Student: The target is a winged helix-turn-helix transcriptional regulator from a Phycisphaeraceae bacterium, possibly just one domain of it: MTIDRETDDAPDRPDGDHVIPEMLALSDPVHRRLLMRLSLGSATADTLAALVGLELSEVQRGLEHLVEIRLVVRQREGVGHEMFYDLDPRAAFTPDGEFTRIVIRCDNGMLSEIELRVLTAEWM

The starting design is a 92-residue minibinder: MIKNVLKFLDIQIKGFKKTLKKFENSKDKNSKKTKRKIEFAKANIKSAKETRKDVLKNPKKYEKYPFPIIAKVSFYFEGEPEFPSIPGYIYQ

Computed backbone of the complex, before any changes:
Amino acid sequence: MTIDRETDDAPDRPDGDHVIPEMLALSDPVHRRLLMRLSLGSATADTLAALVGLELSEVQRGLEHLVEIRLVVRQREGVGHEMFYDLDPRAAFTPDGEFTRIVIRCDNGMLSEIELRVLTAEWM
Amino acid sequence: MIKNVLKFLDIQIKGFKKTLKKFENSKDKNSKKTKRKIEFAKANIKSAKETRKDVLKNPKKYEKYPFPIIAKVSFYFEGEPEFPSIPGYIYQ
Repeated sequence: MTIDRETDDAPDRPDGDHVIPEMLALSDPVHRRLLMRLSLGSATADTLAALVGLELSEVQRGLEHLVEIRLVVRQREGVGHEMFYDLDPRAAFTPDGEFTRIVIRCDNGMLSEIELRVLTAEWM
Repeated sequence: MIKNVLKFLDIQIKGFKKTLKKFENSKDKNSKKTKRKIEFAKANIKSAKETRKDVLKNPKKYEKYPFPIIAKVSFYFEGEPEFPSIPGYIYQ
């Protein structure tokens, strides 16, 4: 028996019809910084680390998690096959004054609108 | 440490249970829209409970999650006539 079987017994994300992993991920300022930067355009992990001022390994772990929960997509671009990251098309970030509005579309057609009040200089 | 994550998950469970009860008791509980809201609430309760178990089993995995500051969460269906959003939660 292996760990993969325990992972297989964990809840599969059935058709993206729940939002708990996304809400928990949004509670982490590292994830929010990465998502906000990606809302301005795709980037490599190295570029994101430089832009947000974090170590590459921390950015890579954050990006891997965001890809797993389908808030970020990973793409190969160009001749060198560089790995670029971009927001998943199902997610949109819209700054609106002191709020950031995040809309996540689930596979069942439900939209989850999350309004975060910015109380600190998290926007850099 | 994991106290904030457990509190967050407990708030979600309680809120989705309240939302589920509201729609299961409504006159239009058999409509397509209401059935989808019921299914969504059930899925989130299940996901939050399973995540809560994982937090207790693997606390080191969750020790770095910060306390949520303030959030309002609304749920609605894309492309349908405007309906009042499902009430969300304000954290803090």

Where do they meet?

Tutor: The binder's helices cover a hydrophobic patch formed by the target's Ile20, Met23 and Leu24, along with the loop before it. A binder strand pairs with the target's strand from Gly109 to Glu115. All structures and binding outcomes here are computed predictions, not measurements.

Student: What happens if the binder changes proline 66 to asparagine and alanine 71 to lysine?

Tutor: Predicted affinity rises, making this the best design so far. Both old residues only graze the target. In the loop, Asn66 makes backbone hydrogen bonds with target Ser27 and Arg32. On the strand, Lys71 packs against target Phe99 and gains a backbone hydrogen bond and salt bridge with Glu115. Either substitution could be responsible, and both carry forward.

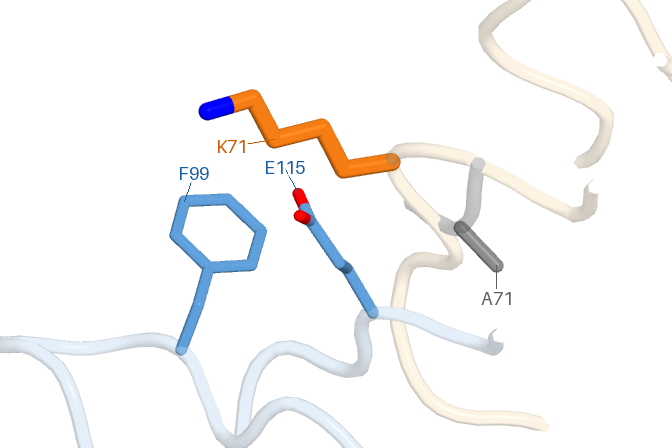
Alanine 71 to lysine near target Phe99 and Glu115, with the old binder laid onto the new pose; close-ups show old side chains gray, new ones orange and target residues blue. These views use one predicted model apiece and draw its polar contacts as dashes; the description keeps to bonds found in a majority of the models.

Student: What about serine 47 to histidine, tyrosine 65 to asparagine and asparagine 66 to glutamine?

Tutor: The calculation strongly disfavors this mutant and finds no reliable pose. Ser47, on the second helix, sits against target His18 and Ile20, where histidine may not fit. Losing the Tyr65 ring from target Leu24, Ser27 and Asp28 could also hurt.

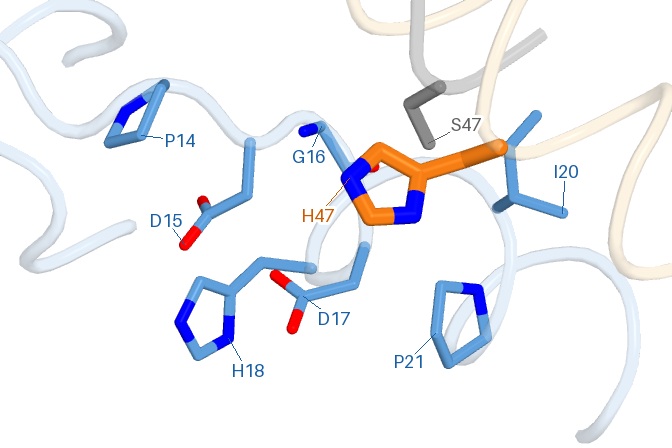
Serine 47 to histidine near target His18 and Ile20.

Student: And threonine 51 to isoleucine, isoleucine 69 to threonine and valine 73 to glutamine?

Tutor: These are computed to be favorable, and all join the best design so far. Thr51, on the second helix, hardly reaches the target, whereas isoleucine packs on its Ile20 and Pro21, plausibly a better hydrophobic match. Thr69 in the loop adds a hydrogen bond to target Arg117, while Gln73 on the strand keeps valine's contacts with target Met23 and Ile114.

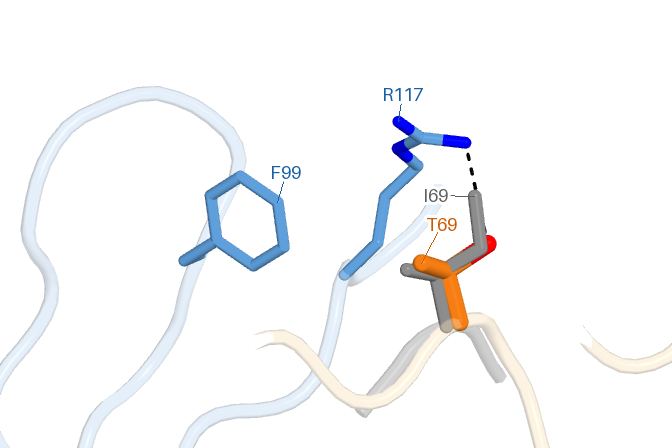
Isoleucine 69 to threonine near target Phe99 and Arg117.

Student: How do phenylalanine 8 to glutamate and tyrosine 76 to alanine fare?

Tutor: Predicted affinity falls sharply, and the pose shifts. Phe8, on the first helix, rests on target Met23, a nonpolar partner that glutamate scarcely contacts. Ala76 loses tyrosine's packing and hydrogen bonds with target Leu111 and Glu113. Both the helical and strand contacts suffer, which may explain the shift.

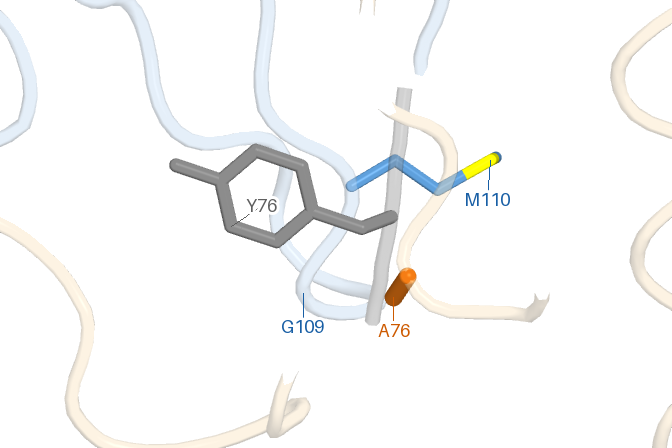
Tyrosine 76 to alanine near target Gly109 and Met110, with the old binder laid onto the new pose.

Student: What of tyrosine 62 to arginine with isoleucine 70 to asparagine?

Tutor: The pair is predicted to be very harmful, leaving no dependable pose. Tyr62, on the third helix, covers target Leu24, and Ile70 in the loop lies against target Ile114 and Leu116. Charged or polar replacements probably suit these greasy surfaces poorly.

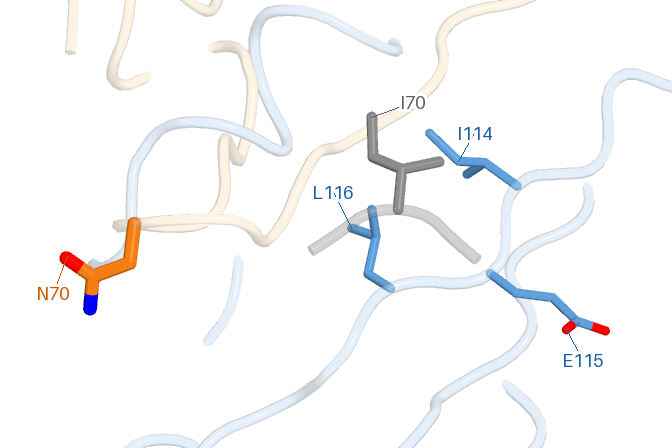
Isoleucine 70 to asparagine near target Ile114 and Leu116, with the mutant laid onto the earlier pose.

Student: Suppose the strand changes tyrosine 76 to arginine and phenylalanine 77 to leucine?

Tutor: The calculation favors this mutant, which becomes the best design so far. Arg76 keeps the backbone bond and packing with target Leu111 but loses tyrosine's contacts with Glu113. Leu77 retains target Met110 and gives up Gly109. Elsewhere, binder Ile51 gains target Leu24 while Thr69 loses its extra hydrogen bond. The contacts don't clearly explain the improvement.

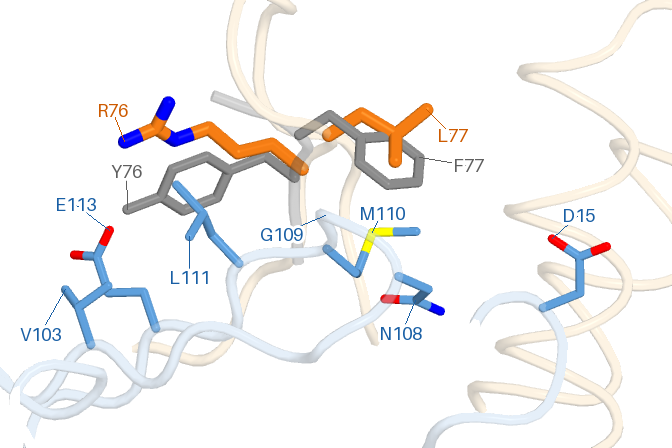
Tyrosine 76 to arginine and phenylalanine 77 to leucine near target Met110, Leu111 and Glu113.

Student: What follows from phenylalanine 23 to leucine and asparagine 44 to serine?

Tutor: Predicted affinity falls. Binder position 23, on the first helix, has no lasting target contact either way. Asn44, on the second, packs on target His18 and Ile20 and hydrogen bonds to the backbone of Val19 and Ile20. Serine keeps only the Ile20 packing, probably because it is too short.

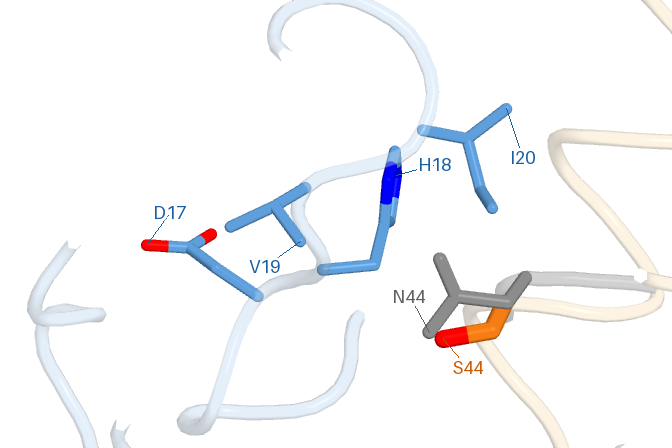
Asparagine 44 to serine near target His18, Val19 and Ile20.

Student: And lysine 64 to arginine with threonine 69 to valine, both in the loop?

Tutor: They are predicted to be harmless but bring no gain, so neither is kept. Arg64 preserves lysine's salt bridge with target Asp28, adds one with Glu58, and touches Pro29 and Val30. Val69 holds target Arg117 as threonine does, suggesting the hydroxyl is dispensable. Extra contacts need not mean a better design.

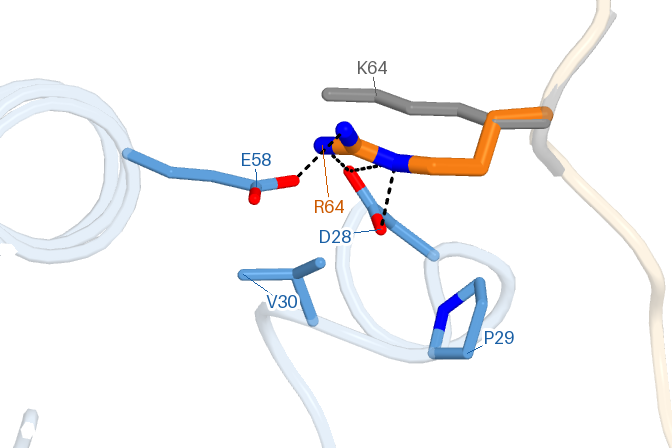
Lysine 64 to arginine near target Asp28, Pro29, Val30 and Glu58.

Student: How about phenylalanine 67 to valine and phenylalanine 83 to proline?

Tutor: That is computed to be unfavorable. Phe67 bridges target Met23, Ser27 and Leu116, while valine merely brushes Ser27. Pro83 loses phenylalanine's contact with target Met110. These loop positions seem to need large side chains to reach their partners.

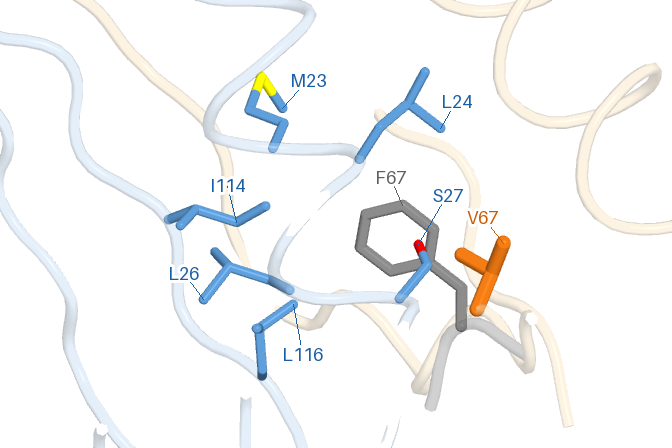
Phenylalanine 67 to valine near target Met23, Ser27 and Leu116.

Student: What about tyrosine 65 to phenylalanine, proline 68 to asparagine and glutamine 92 to arginine?

Tutor: The calculation disfavors them. Phe65 preserves tyrosine's packing on target Leu24, Ser27 and Asp28, and terminal position 92 makes no consistent contact. Asn68, however, loses proline's packing on target Arg32 and Leu116, and neighboring binder Phe67 leaves target Met23. The proline may help shape this loop.

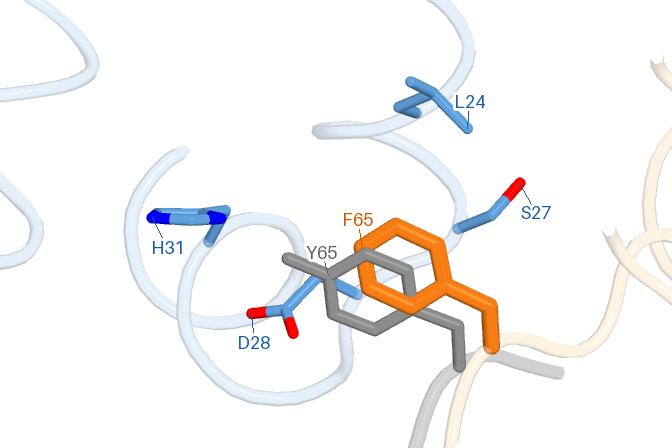
Tyrosine 65 to phenylalanine near target Leu24, Ser27 and Asp28.

Student: On the second helix, what do glutamate 39 to methionine and phenylalanine 40 to histidine do?

Tutor: They lower predicted affinity. Position 39 only skims the target with either residue. Phe40 spans target His18 and Met110, but the smaller, more polar histidine keeps just Met110, which may account for the loss.

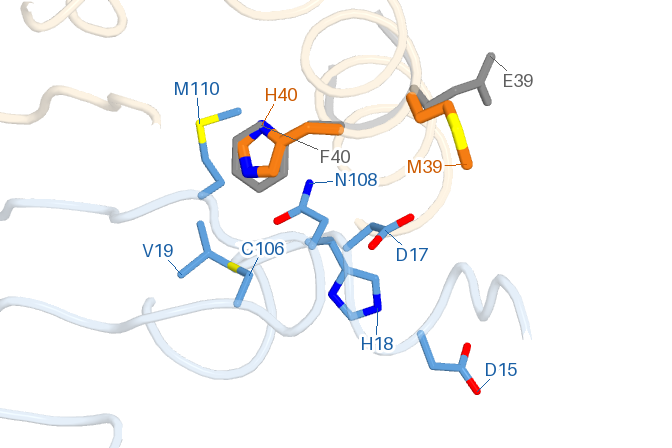
Glutamate 39 to methionine and phenylalanine 40 to histidine near target His18 and Met110.

Student: And phenylalanine 40 to glycine with tyrosine 65 to aspartate?

Tutor: This mutant is computed to be highly unfavorable, and its pose moves. Glycine gives up both target His18 and Met110 and may loosen the helix. Asp65 hydrogen bonds to target Ser27 but abandons Leu24 and brings negative charge close to Asp28, where repulsion is likely.

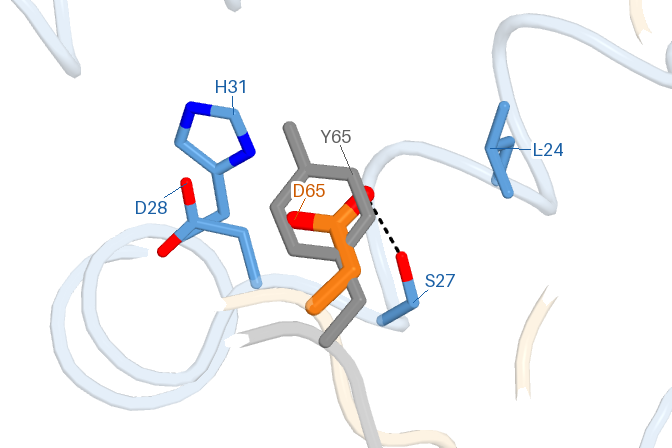
Tyrosine 65 to aspartate near target Leu24, Ser27 and Asp28.

Student: What comes of asparagine 44 to serine, proline 68 to aspartate and glycine 88 to alanine?

Tutor: Together they are predicted to be harmful. Ser44 again lacks the hydrogen bonds to the target backbone, and Asp68 lets go of target Arg32 and Leu116. Loop position 88 has no regular contact before or after, so the other substitutions are likelier causes.

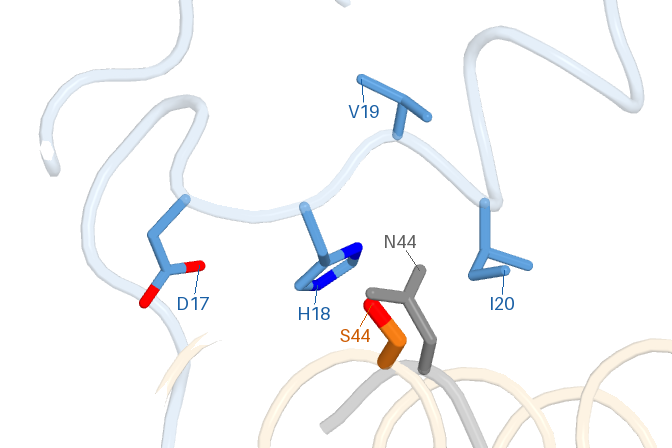
Asparagine 44 to serine near target Asp17, His18, Val19 and Ile20.

Student: How does alanine 43 to leucine with glutamine 92 to arginine compare?

Tutor: Predicted affinity drops. Ala43, on the second helix, sits against target Gly16. Leucine loses that contact and only grazes Asp17 and His18, while binder Phe40 slips off target His18. With position 92 still uninvolved, crowding at 43 is a reasonable guess.

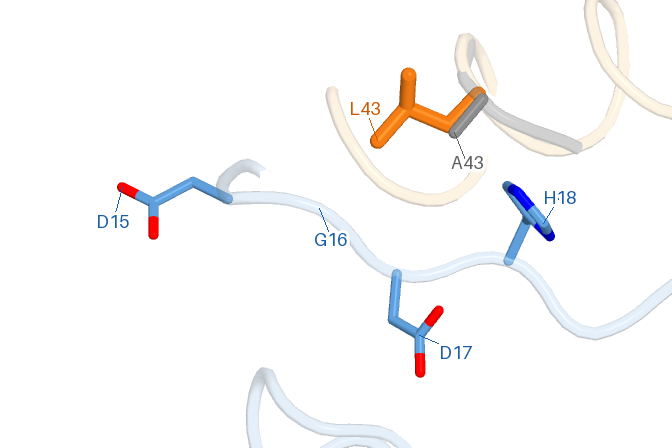
Alanine 43 to leucine near target Gly16, Asp17 and His18.

Student: What about lysine 71 to tyrosine and lysine 72 to valine, on the strand?

Tutor: The pair is disfavored by the calculation. Backbone pairing survives, and Tyr71 keeps target Phe99 and gains a hydrogen bond to Arg117. But the salt bridges from Lys71 to target Glu115 and from Lys72 to target Glu113 disappear. This acidic stretch appears to prefer positive partners.

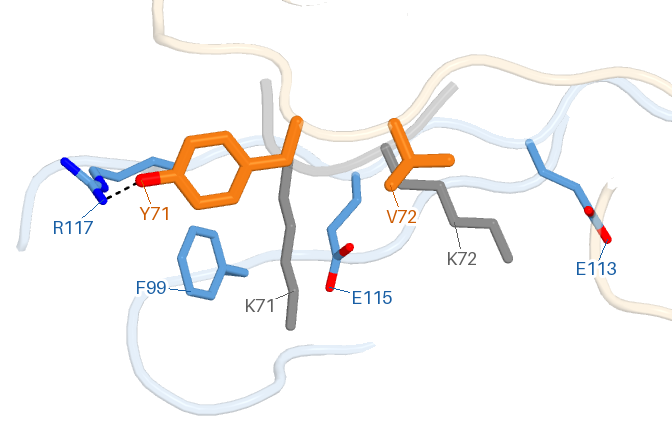
Lysine 71 to tyrosine and lysine 72 to valine near target Phe99, Glu113, Glu115 and Arg117.

Student: And threonine 69 to proline with lysine 71 to alanine?

Tutor: Predicted affinity declines. Pro69 retains the backbone bond and packing with target Arg117. Ala71 still touches target Phe99 and Glu115 but cannot form a salt bridge, and binder Lys72 loses its own to target Glu113. Lost charge pairing is again plausible, though proline may contribute.

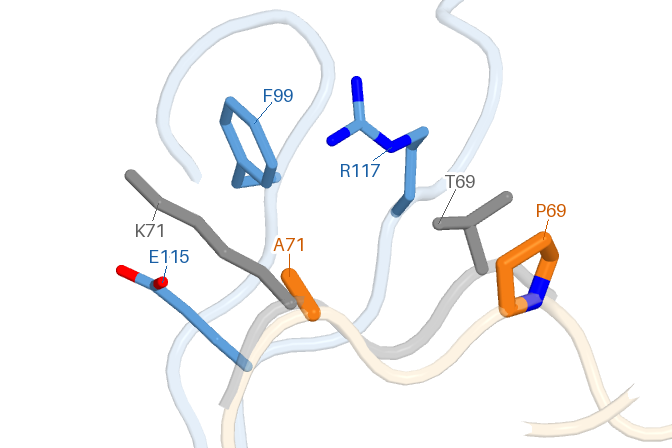
Threonine 69 to proline and lysine 71 to alanine near target Phe99, Glu115 and Arg117.

Student: What happens with arginine 36 to methionine, isoleucine 70 to glycine and arginine 76 to glutamate?

Tutor: They are predicted to be severely harmful. Met36, on the second helix, packs on target Asn108, which arginine hardly reaches. But Gly70 removes the side chain covering target Ile114 and Leu116, and Glu76, though still holding target Leu111, places negative charge near Glu113. Either could outweigh the new contact.

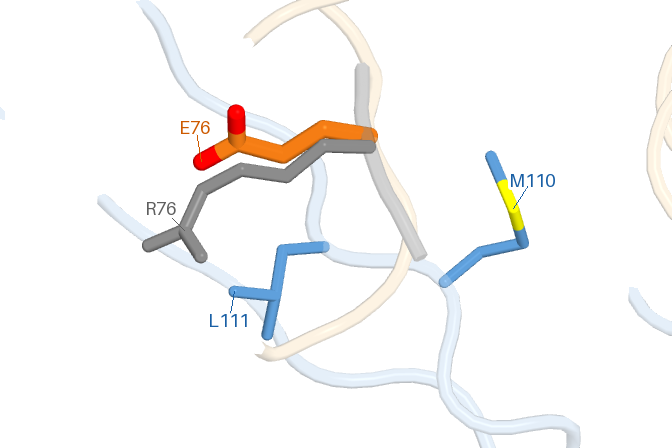
Arginine 76 to glutamate near target Met110 and Leu111.

Student: How do proline 68 to tryptophan and arginine 76 to tryptophan fare?

Tutor: The result is computed to be unfavorable. Trp68 keeps target Leu116 and trades Arg32 for Leu26 and Ser27. Trp76 keeps target Leu111 and adds Val103 and Glu113. Meanwhile, binder Val5, Phe40 and Ala43 lose contacts, so the bulky rings may disturb how the helices sit.

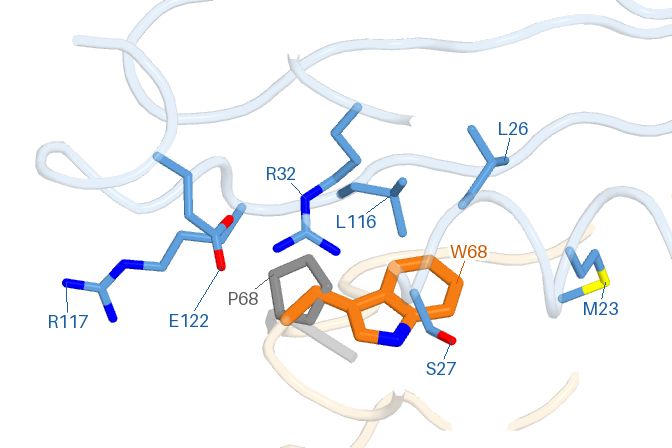
Proline 68 to tryptophan near target Leu26, Ser27, Arg32 and Leu116.

Student: And asparagine 44 to glutamine with phenylalanine 83 to tyrosine?

Tutor: Predicted affinity falls steeply. The longer Gln44 hydrogen bonds to the target backbone at Asp17 and Val19 and loses Ile20 entirely. Tyr83 no longer rests on target Met110, and binder Phe40 and Ala43 lose contacts too. The fit here seems sensitive even to conservative substitutions.

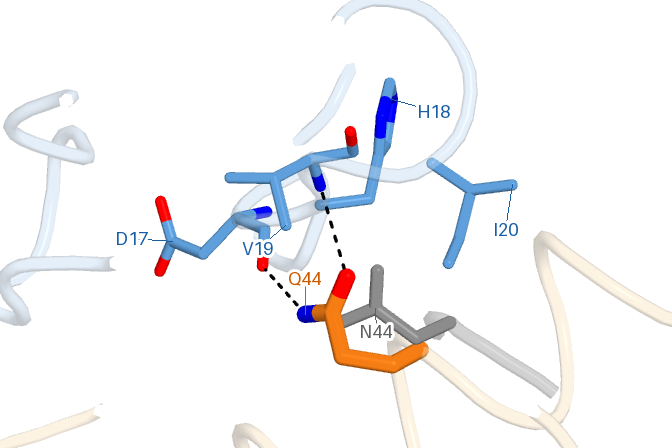
Asparagine 44 to glutamine near target Asp17, His18, Val19 and Ile20.

Student: Which design is best overall?

Tutor: The one carrying Ile51, Asn66, Thr69, Lys71, Gln73, Arg76 and Leu77. The calculation favors it by far over the start and is confident in its interface.

Its sequence is: MIKNVLKFLDIQIKGFKKTLKKFENSKDKNSKKTKRKIEFAKANIKSAKEIRKDVLKNPKKYEKYNFPTIKKQSFRLEGEPEFPSIPGYIYQ

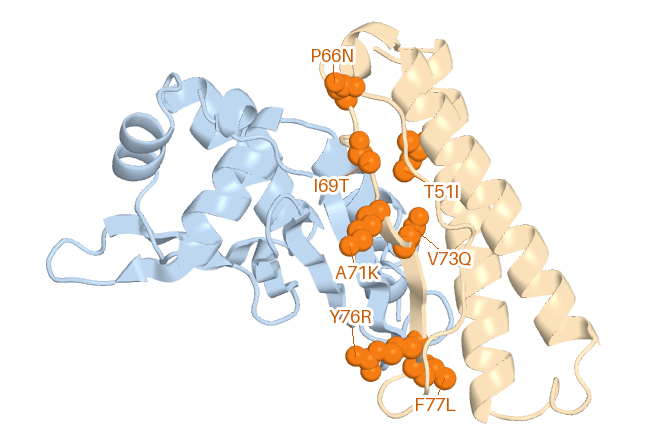
The whole final complex, with the target pale blue, the binder pale orange and side chains that differ from the start as orange spheres.

Student: So what does this target want from a binder?

Tutor: The substitutions come in groups, so individual roles are inferred. The predictions favor hydrophobic cover for the target's Ile20, Met23 and Leu24, supplied by binder Phe8, Ile51, Tyr62, Tyr65 and Phe67. They also favor binder Ile70 against target Ile114 and Leu116, and binder Phe40, Leu77 and Phe83 around target Met110.

Beside the target's loop from Gly16 to Val19, they favor small residues at binder positions 43 and 47 and asparagine at 44. The binder's own loop does best with Asn66 and Pro68, while position 69 keeps its backbone bond with several side chains. Along the paired strands, they favor binder Lys71 and Lys72 opposite target Glu115 and Glu113, and binder Arg76 over target Leu111.

The calculation disfavors mutants that shrink the hydrophobic anchors or make them polar, add bulk at 43, 47 or 68, or bring acidic side chains close to the target's Asp28 or Glu113.